The target is the bacterial UPF0235 protein A7E78_12560.

Target sequence: MSPYLQGCEDGVVISIYVQPRASKNEVVGLLGEELKLRLTSPPVEGAANKLCREFLAKLLGVAKGQVSLVSGEKSRHKRLLVRGLTSDRARHILEG

Starting minibinder sequence: NDEVDEFVRYMLRELRDQPPTPEAVRALVARARSVMRLIGYSEREYREAVREFRREARRMAAQ

Predicted starting complex, target first:
């Protein structure tokens, strides 16, 4: 069971914690009930949000338009909806 | 409510990527119901978000 993944009718909601200003984009691992990501973006909200969408889309093999930020615009704690992907498939890719 | 406002902004961003037709609005409202229930919004927050989204969507369609 992955606490950072919640399946819904349209896809899966992914709860993440973002550490900005990293040397590279990477999945760090579980941090509480969130997936911790390091992103190269500066800590400016828009830059981190855009990079987070792009990085997750690439990792999950979906189009960027399938990944939407649904909460956490100004927070390191973010939730993103990934349409067209099941929670089981997302878990397989991210943990697998 | 900051959480409601964030969710409304998400819905409006999604609508901007397509023609603001009644069909697009209905689809986004349906998606909002599914997502908001999943992530723990109250029924009142949900109704507020949909009301605000529909109001803004009508403004976009009138432009």

All structures and binding effects described here come from prediction rather than measurement.

## Round 1: Position 35

Does Val35→Glu reduce the binder's affinity for the target?

Result: Yes, predicted affinity falls relative to the template, the best design so far. Val35, on binder helix 2, rests against target Leu81, whereas the glutamate variant has no reliable pose. A charge probably suits this nonpolar spot poorly. The starting design remains the template.

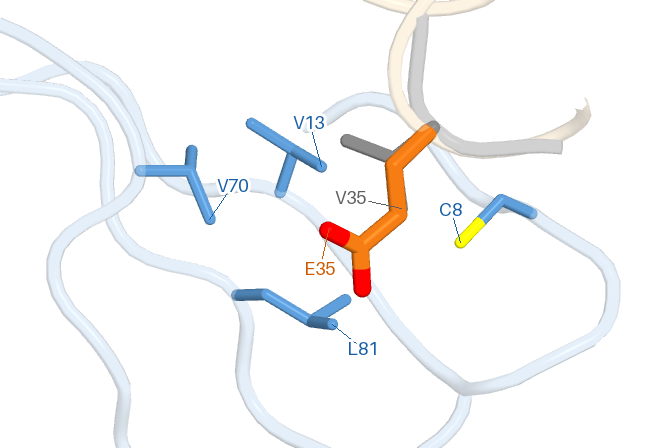
Val35→Glu overlaid on the template's pose, with the old side chain gray, the new one orange, and target Cys8, Val13, Val70 and Leu81 blue. These views use one predicted model apiece and draw its polar contacts as dashes; the discussion ignores those that don't recur across predictions.

## Round 2: Position 13

Does Arg13→Ile weaken binding?

Result: Yes, it is predicted to. Arg13, on binder helix 1, hydrogen-bonds to the target's Leu69 backbone and forms a salt bridge with its Glu73. Isoleucine can do neither, which may be why the variant cannot be placed with confidence.

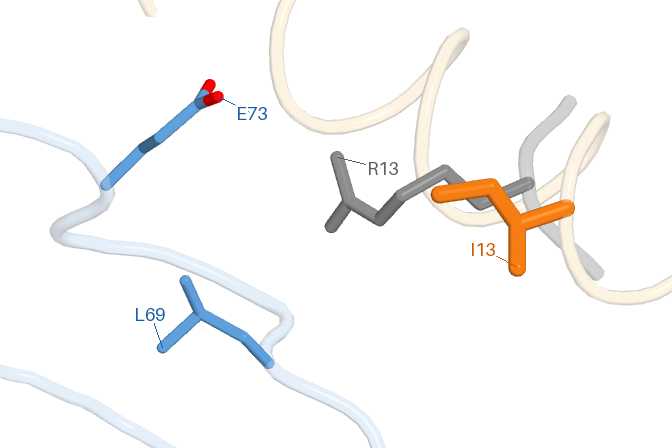
Arg13→Ile beside target Leu69 and Glu73.

## Round 3: Position 31

What does Arg31→Tyr do to the binder's affinity?

Result: It lowers the computed affinity. Arg31, on helix 2, pairs with target Asp10 and lies against target Leu81 and Arg83, despite the latter's like charge. Tyrosine leaves the pose uncertain, plausibly because it cannot keep the salt bridge.

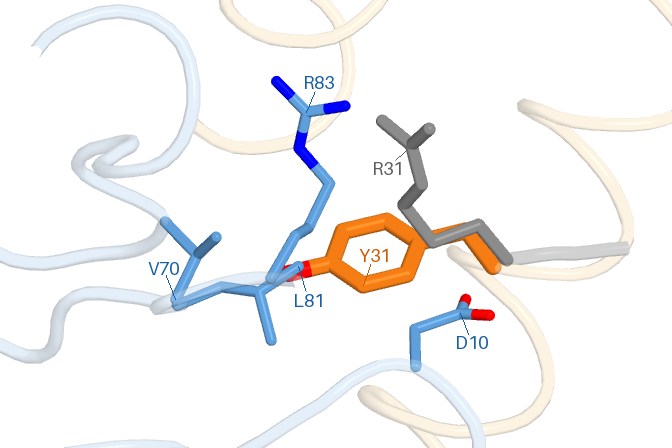
Arg31→Tyr overlaid on the template's pose, near target Asp10, Leu81 and Arg83.

## Round 4: Position 6

Does Glu6→Met reduce affinity for the target?

Result: Yes, modelled affinity drops. Glu6, on helix 1, hydrogen-bonds to the target's Gly72 backbone, though it sits near the target's acidic Glu73. No dependable pose emerges with methionine, suggesting that the hydrogen bond outweighs any repulsion.

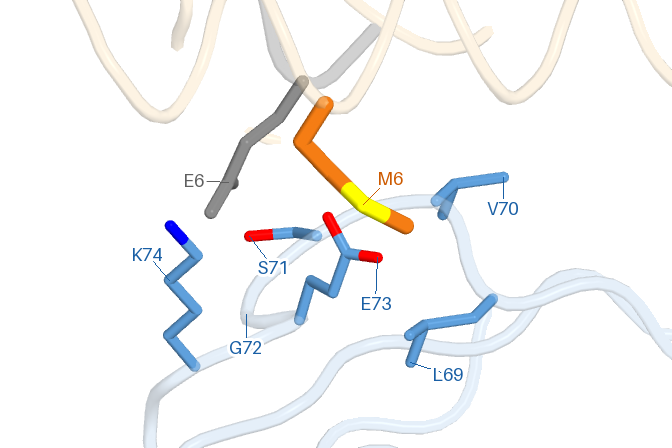
Glu6→Met alongside target residues Leu69 to Lys74.

## Round 5: Position 38

Does Leu38→Trp weaken binding?

Result: Yes, weaker binding is expected. Leu38, on helix 2, nestles against target Gln6, Cys8 and Val13, and its backbone hydrogen-bonds to that glutamine. The tryptophan variant has no clear placement, so the ring may be too bulky.

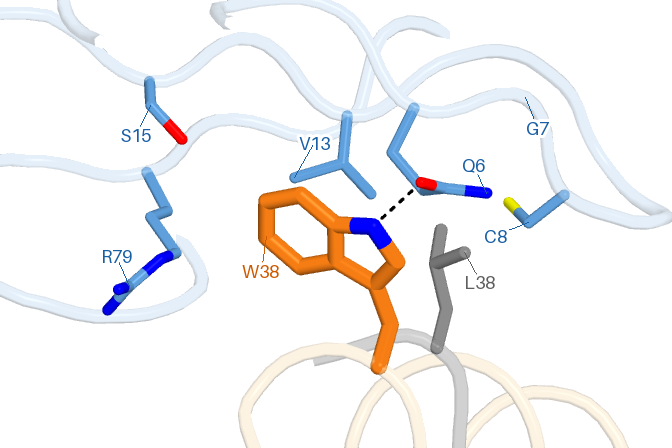
Leu38→Trp among target Gln6, Cys8, Val13 and Arg79.

## Round 6: Position 9

What does Arg9→Glu do to affinity?

Result: It lowers predicted affinity. Arg9, on helix 1, leans on target Glu73 and forms a salt bridge with it. Reversing the charge likely turns attraction into repulsion, and the complex is no longer modelled reliably.

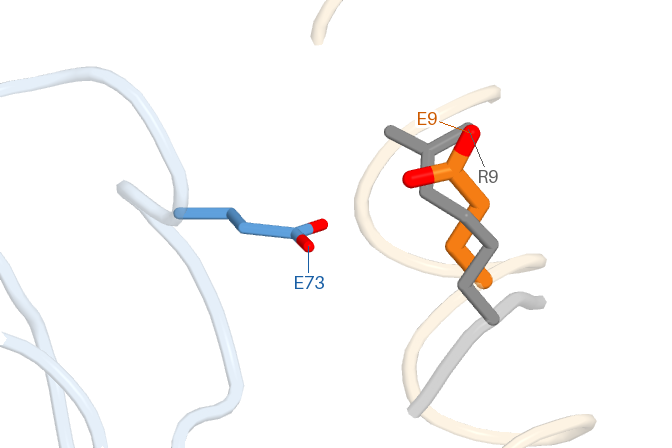
Arg9→Glu next to target Glu73.

## Round 7: Position 38

Does Leu38→Tyr reduce the binder's affinity?

Result: Yes, computed affinity is reduced. Leucine's fit against target Gln6, Cys8 and Val13 gives way to an uncertain pose. With tryptophan also losing, this site appears to disfavor large aromatic rings.

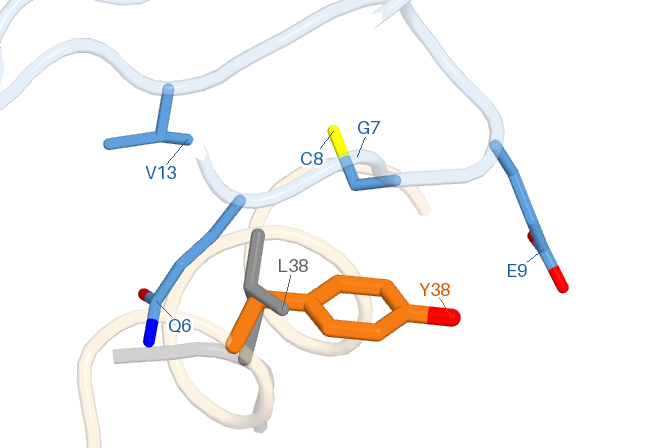
Leu38→Tyr near target Gln6, Cys8, Glu9 and Val13.

## Round 8: Position 34

Does Ser34→Arg weaken binding?

Result: No, it strengthens predicted binding. Ser34, on helix 2, only grazes target Cys8 and Glu9. Arginine lies along target Glu9 and forms salt bridges with it and neighboring Asp10, so its reach and charge seem to suit this acidic loop. Arg34 joins the template.

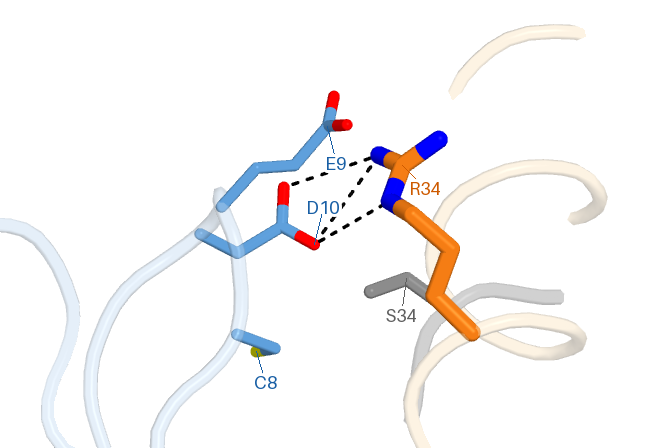
Ser34→Arg beside target Cys8, Glu9 and Asp10.

## Round 9: Position 6

What does Glu6→Asp do to the binder's affinity?

Result: It raises modelled affinity. In the current template, Glu6 touches target Glu73 and hydrogen-bonds to the target backbone at Gly72 and Glu73. Aspartate keeps these contacts and adds one with target Ser71, perhaps because the shorter acid fits more snugly. The gain comes even though binder Arg9 trades its salt bridge to target Glu73 for simple contact and nears the target's positive Lys74. Asp6 is carried forward.

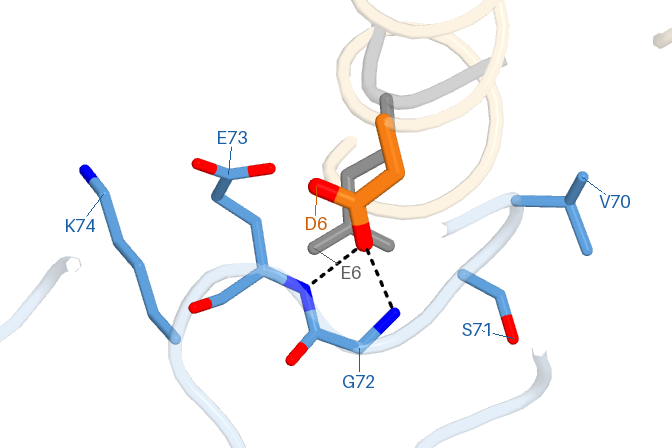
Glu6→Asp alongside target residues Val70 to Lys74.

## Round 10: Position 2

Does Asp2→Glu reduce affinity for the target?

Result: No, predicted affinity stays about the same. Neither acid makes lasting contact with the target from this early position in helix 1. The template keeps Asp2.

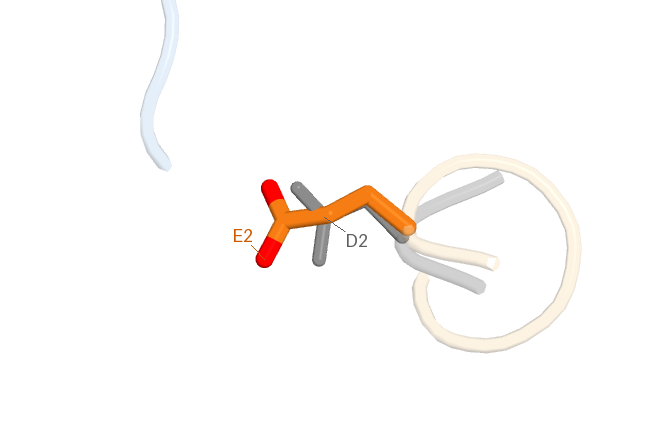
Asp2→Glu, with no target residue close enough to draw.

## Round 11: Position 17

Does Asp17→Lys weaken binding?

Result: No, computed binding is far stronger. Asp17, on helix 1, has no stable target contact, and lysine sits near target Arg83, a like charge. Elsewhere, binder Arg31 regains its salt bridge with target Asp10 and stops pressing on target Arg83, while binder Val35 loses contact with target Val70. The restored bridge may help, but the contacts do not explain so large a gain. Lys17 enters the template.

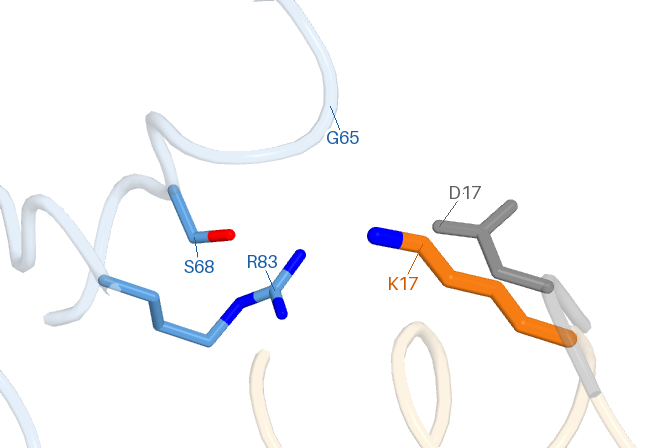
Asp17→Lys near target Gly65, Ser68 and Arg83.

## Round 12: Position 10

What does Tyr10→Trp do to affinity?

Result: It sharply lowers predicted affinity. Tyr10, on helix 1, covers target Ser68 and Val70. Tryptophan adds a hydrogen bond to that serine and contact with target Leu69. However, binder Glu14 loses its hydrogen bond to target Ser68, and binder Ile39 its backbone bond to target Arg79. The larger ring may shift the surrounding interface, and Tyr10 stays.

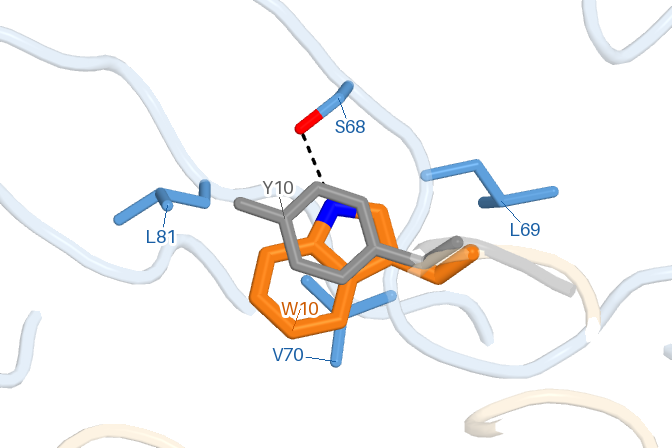
Tyr10→Trp with target Ser68, Leu69, Val70 and Leu81.

## Round 13: Position 36

Does Met36→Leu reduce the binder's affinity?

Result: Yes, modelled affinity declines. Neither residue steadily touches the target, yet binder Ile39 loses its backbone hydrogen bond to target Arg79. The effect may be indirect, through the way helix 2 sits. Met36 is retained.

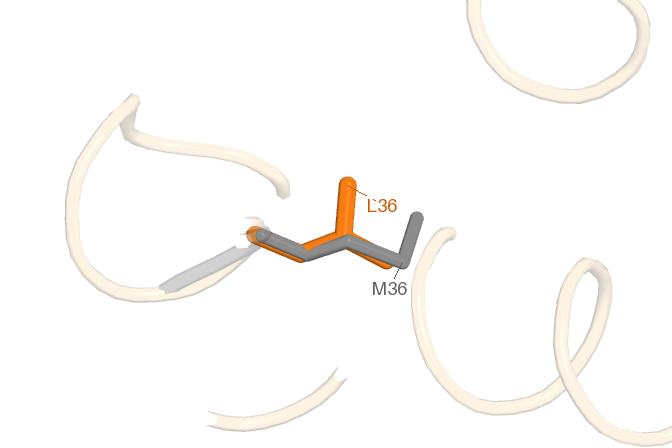
Met36→Leu, with no target residue within drawing range.

## Round 14: Position 2

Does Asp2→Glu weaken binding now that the template carries Lys17?

Result: No, predicted binding looks unaffected. Both side chains again lack a steady partner on the target, and the template is unchanged.

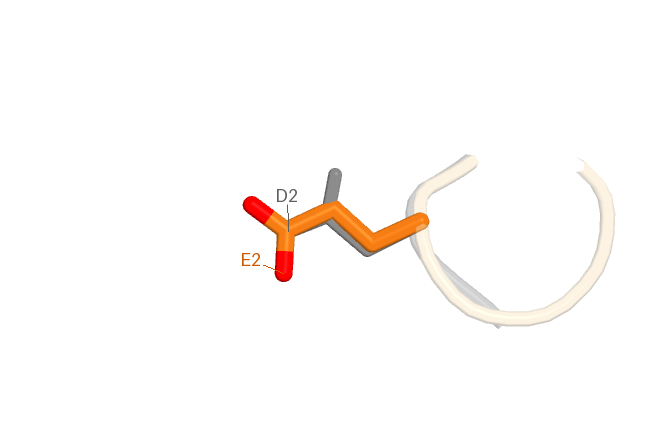
Asp2→Glu, with no target residue near enough to show.

## Round 15: Position 14

What does Glu14→Pro do to the binder's affinity?

Result: It greatly lowers computed affinity. Glu14, on helix 1, hydrogen-bonds to target Ser68, while the proline variant finds no trustworthy pose. Proline's side chain cannot make that bond and may also distort the helix.

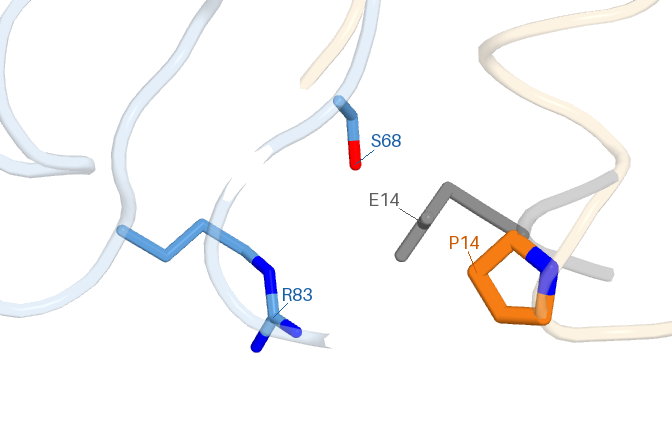
Glu14→Pro overlaid on the template's pose, near target Ser68 and Arg83.

## Round 16: Position 14

Does Glu14→Tyr reduce affinity for the target?

Result: Yes, a large drop is predicted. Glutamate's bond to target Ser68 again gives way to an unresolved pose. Tyrosine fits a helix more readily than proline, so both losses point to a need for the carboxylate itself.

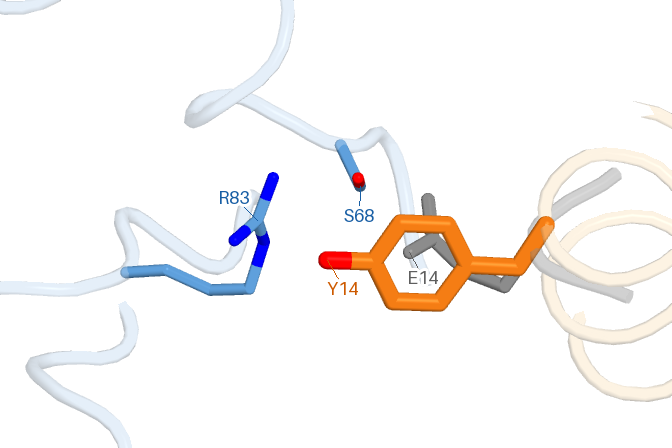
Glu14→Tyr beside target Ser68 and Arg83.

## Round 17: Position 6

Does Asp6→Thr weaken binding?

Result: Yes, modelled binding is much weaker. Threonine touches target Leu69, Val70, Ser71 and Glu73 but lacks aspartate's hydrogen bonds to the loop backbone. Binder Arg13 also loses its salt bridge with target Glu73. New polar contacts from binder Asp2 and Glu3 evidently do not compensate. As with methionine, the missing carboxylate is the likely cause.

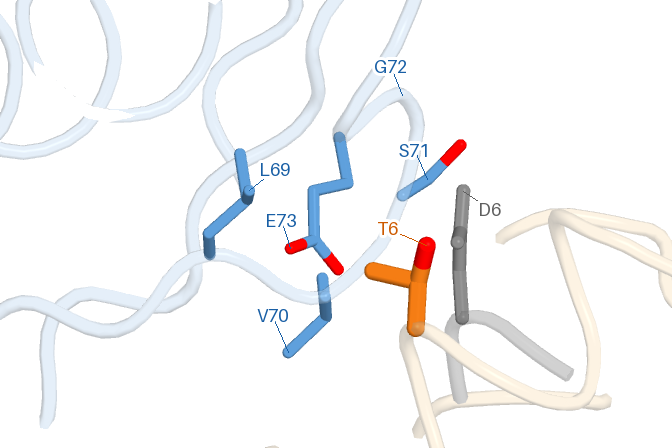
Asp6→Thr alongside target residues Leu69 to Glu73.

## Round 18: Position 31

What does Arg31→Lys do to affinity?

Result: It steeply lowers predicted affinity. Lysine still touches target Asp10 but loses arginine's salt bridge to it. Together with the tyrosine result, this suggests that the site needs the reach and shape of arginine's guanidinium group as well as its charge.

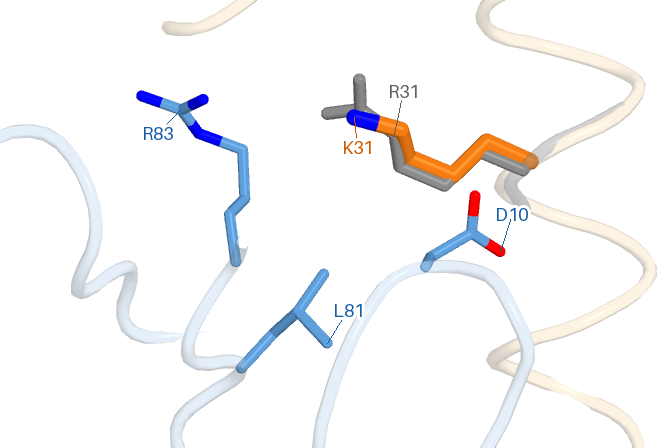
Arg31→Lys near target Asp10, Leu81 and Arg83.

## What the target wants

The best design combines Glu6→Asp/Asp17→Lys/Ser34→Arg. It is predicted to bind far better than the start, with a confidently modelled interface.

Final sequence: NDEVDDFVRYMLRELRKQPPTPEAVRALVARARRVMRLIGYSEREYREAVREFRREARRMAAQ

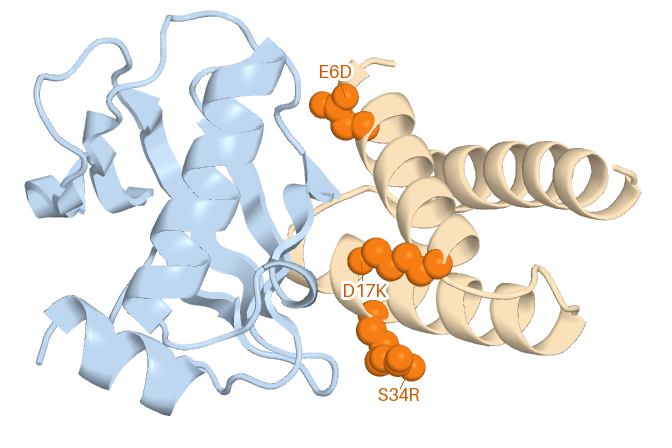
The final complex, with the target pale blue, the binder pale orange and the side chains of Glu6→Asp/Asp17→Lys/Ser34→Arg as orange spheres.

On binder helix 1, the predictions favor side chains that match the target's strand and loop from Ser68 to Glu73. Position 6 takes an acid, preferably aspartate, for hydrogen bonds to the loop backbone. Arg9 and Arg13 meet target Glu73, Tyr10 covers target Ser68 and Val70, and Glu14 bonds to that serine. Lysine is strongly preferred to aspartate at 17, for unclear reasons.

On helix 2, they favor arginines at 31 and 34 facing the target's acidic Glu9 and Asp10 loop, with modest nonpolar side chains at 35 and 38. Binder Phe7 and Ile39 also contact the target, though neither is varied, and position 2 accepts either acid.

The predictions argue against an acid at 9 or 35, large rings at 38, and giving up the polar bonds at 6, 13 or 14. Even conservative changes such as Tyr10→Trp, Arg31→Lys and Met36→Leu cost predicted affinity, each alongside a lost hydrogen bond or salt bridge.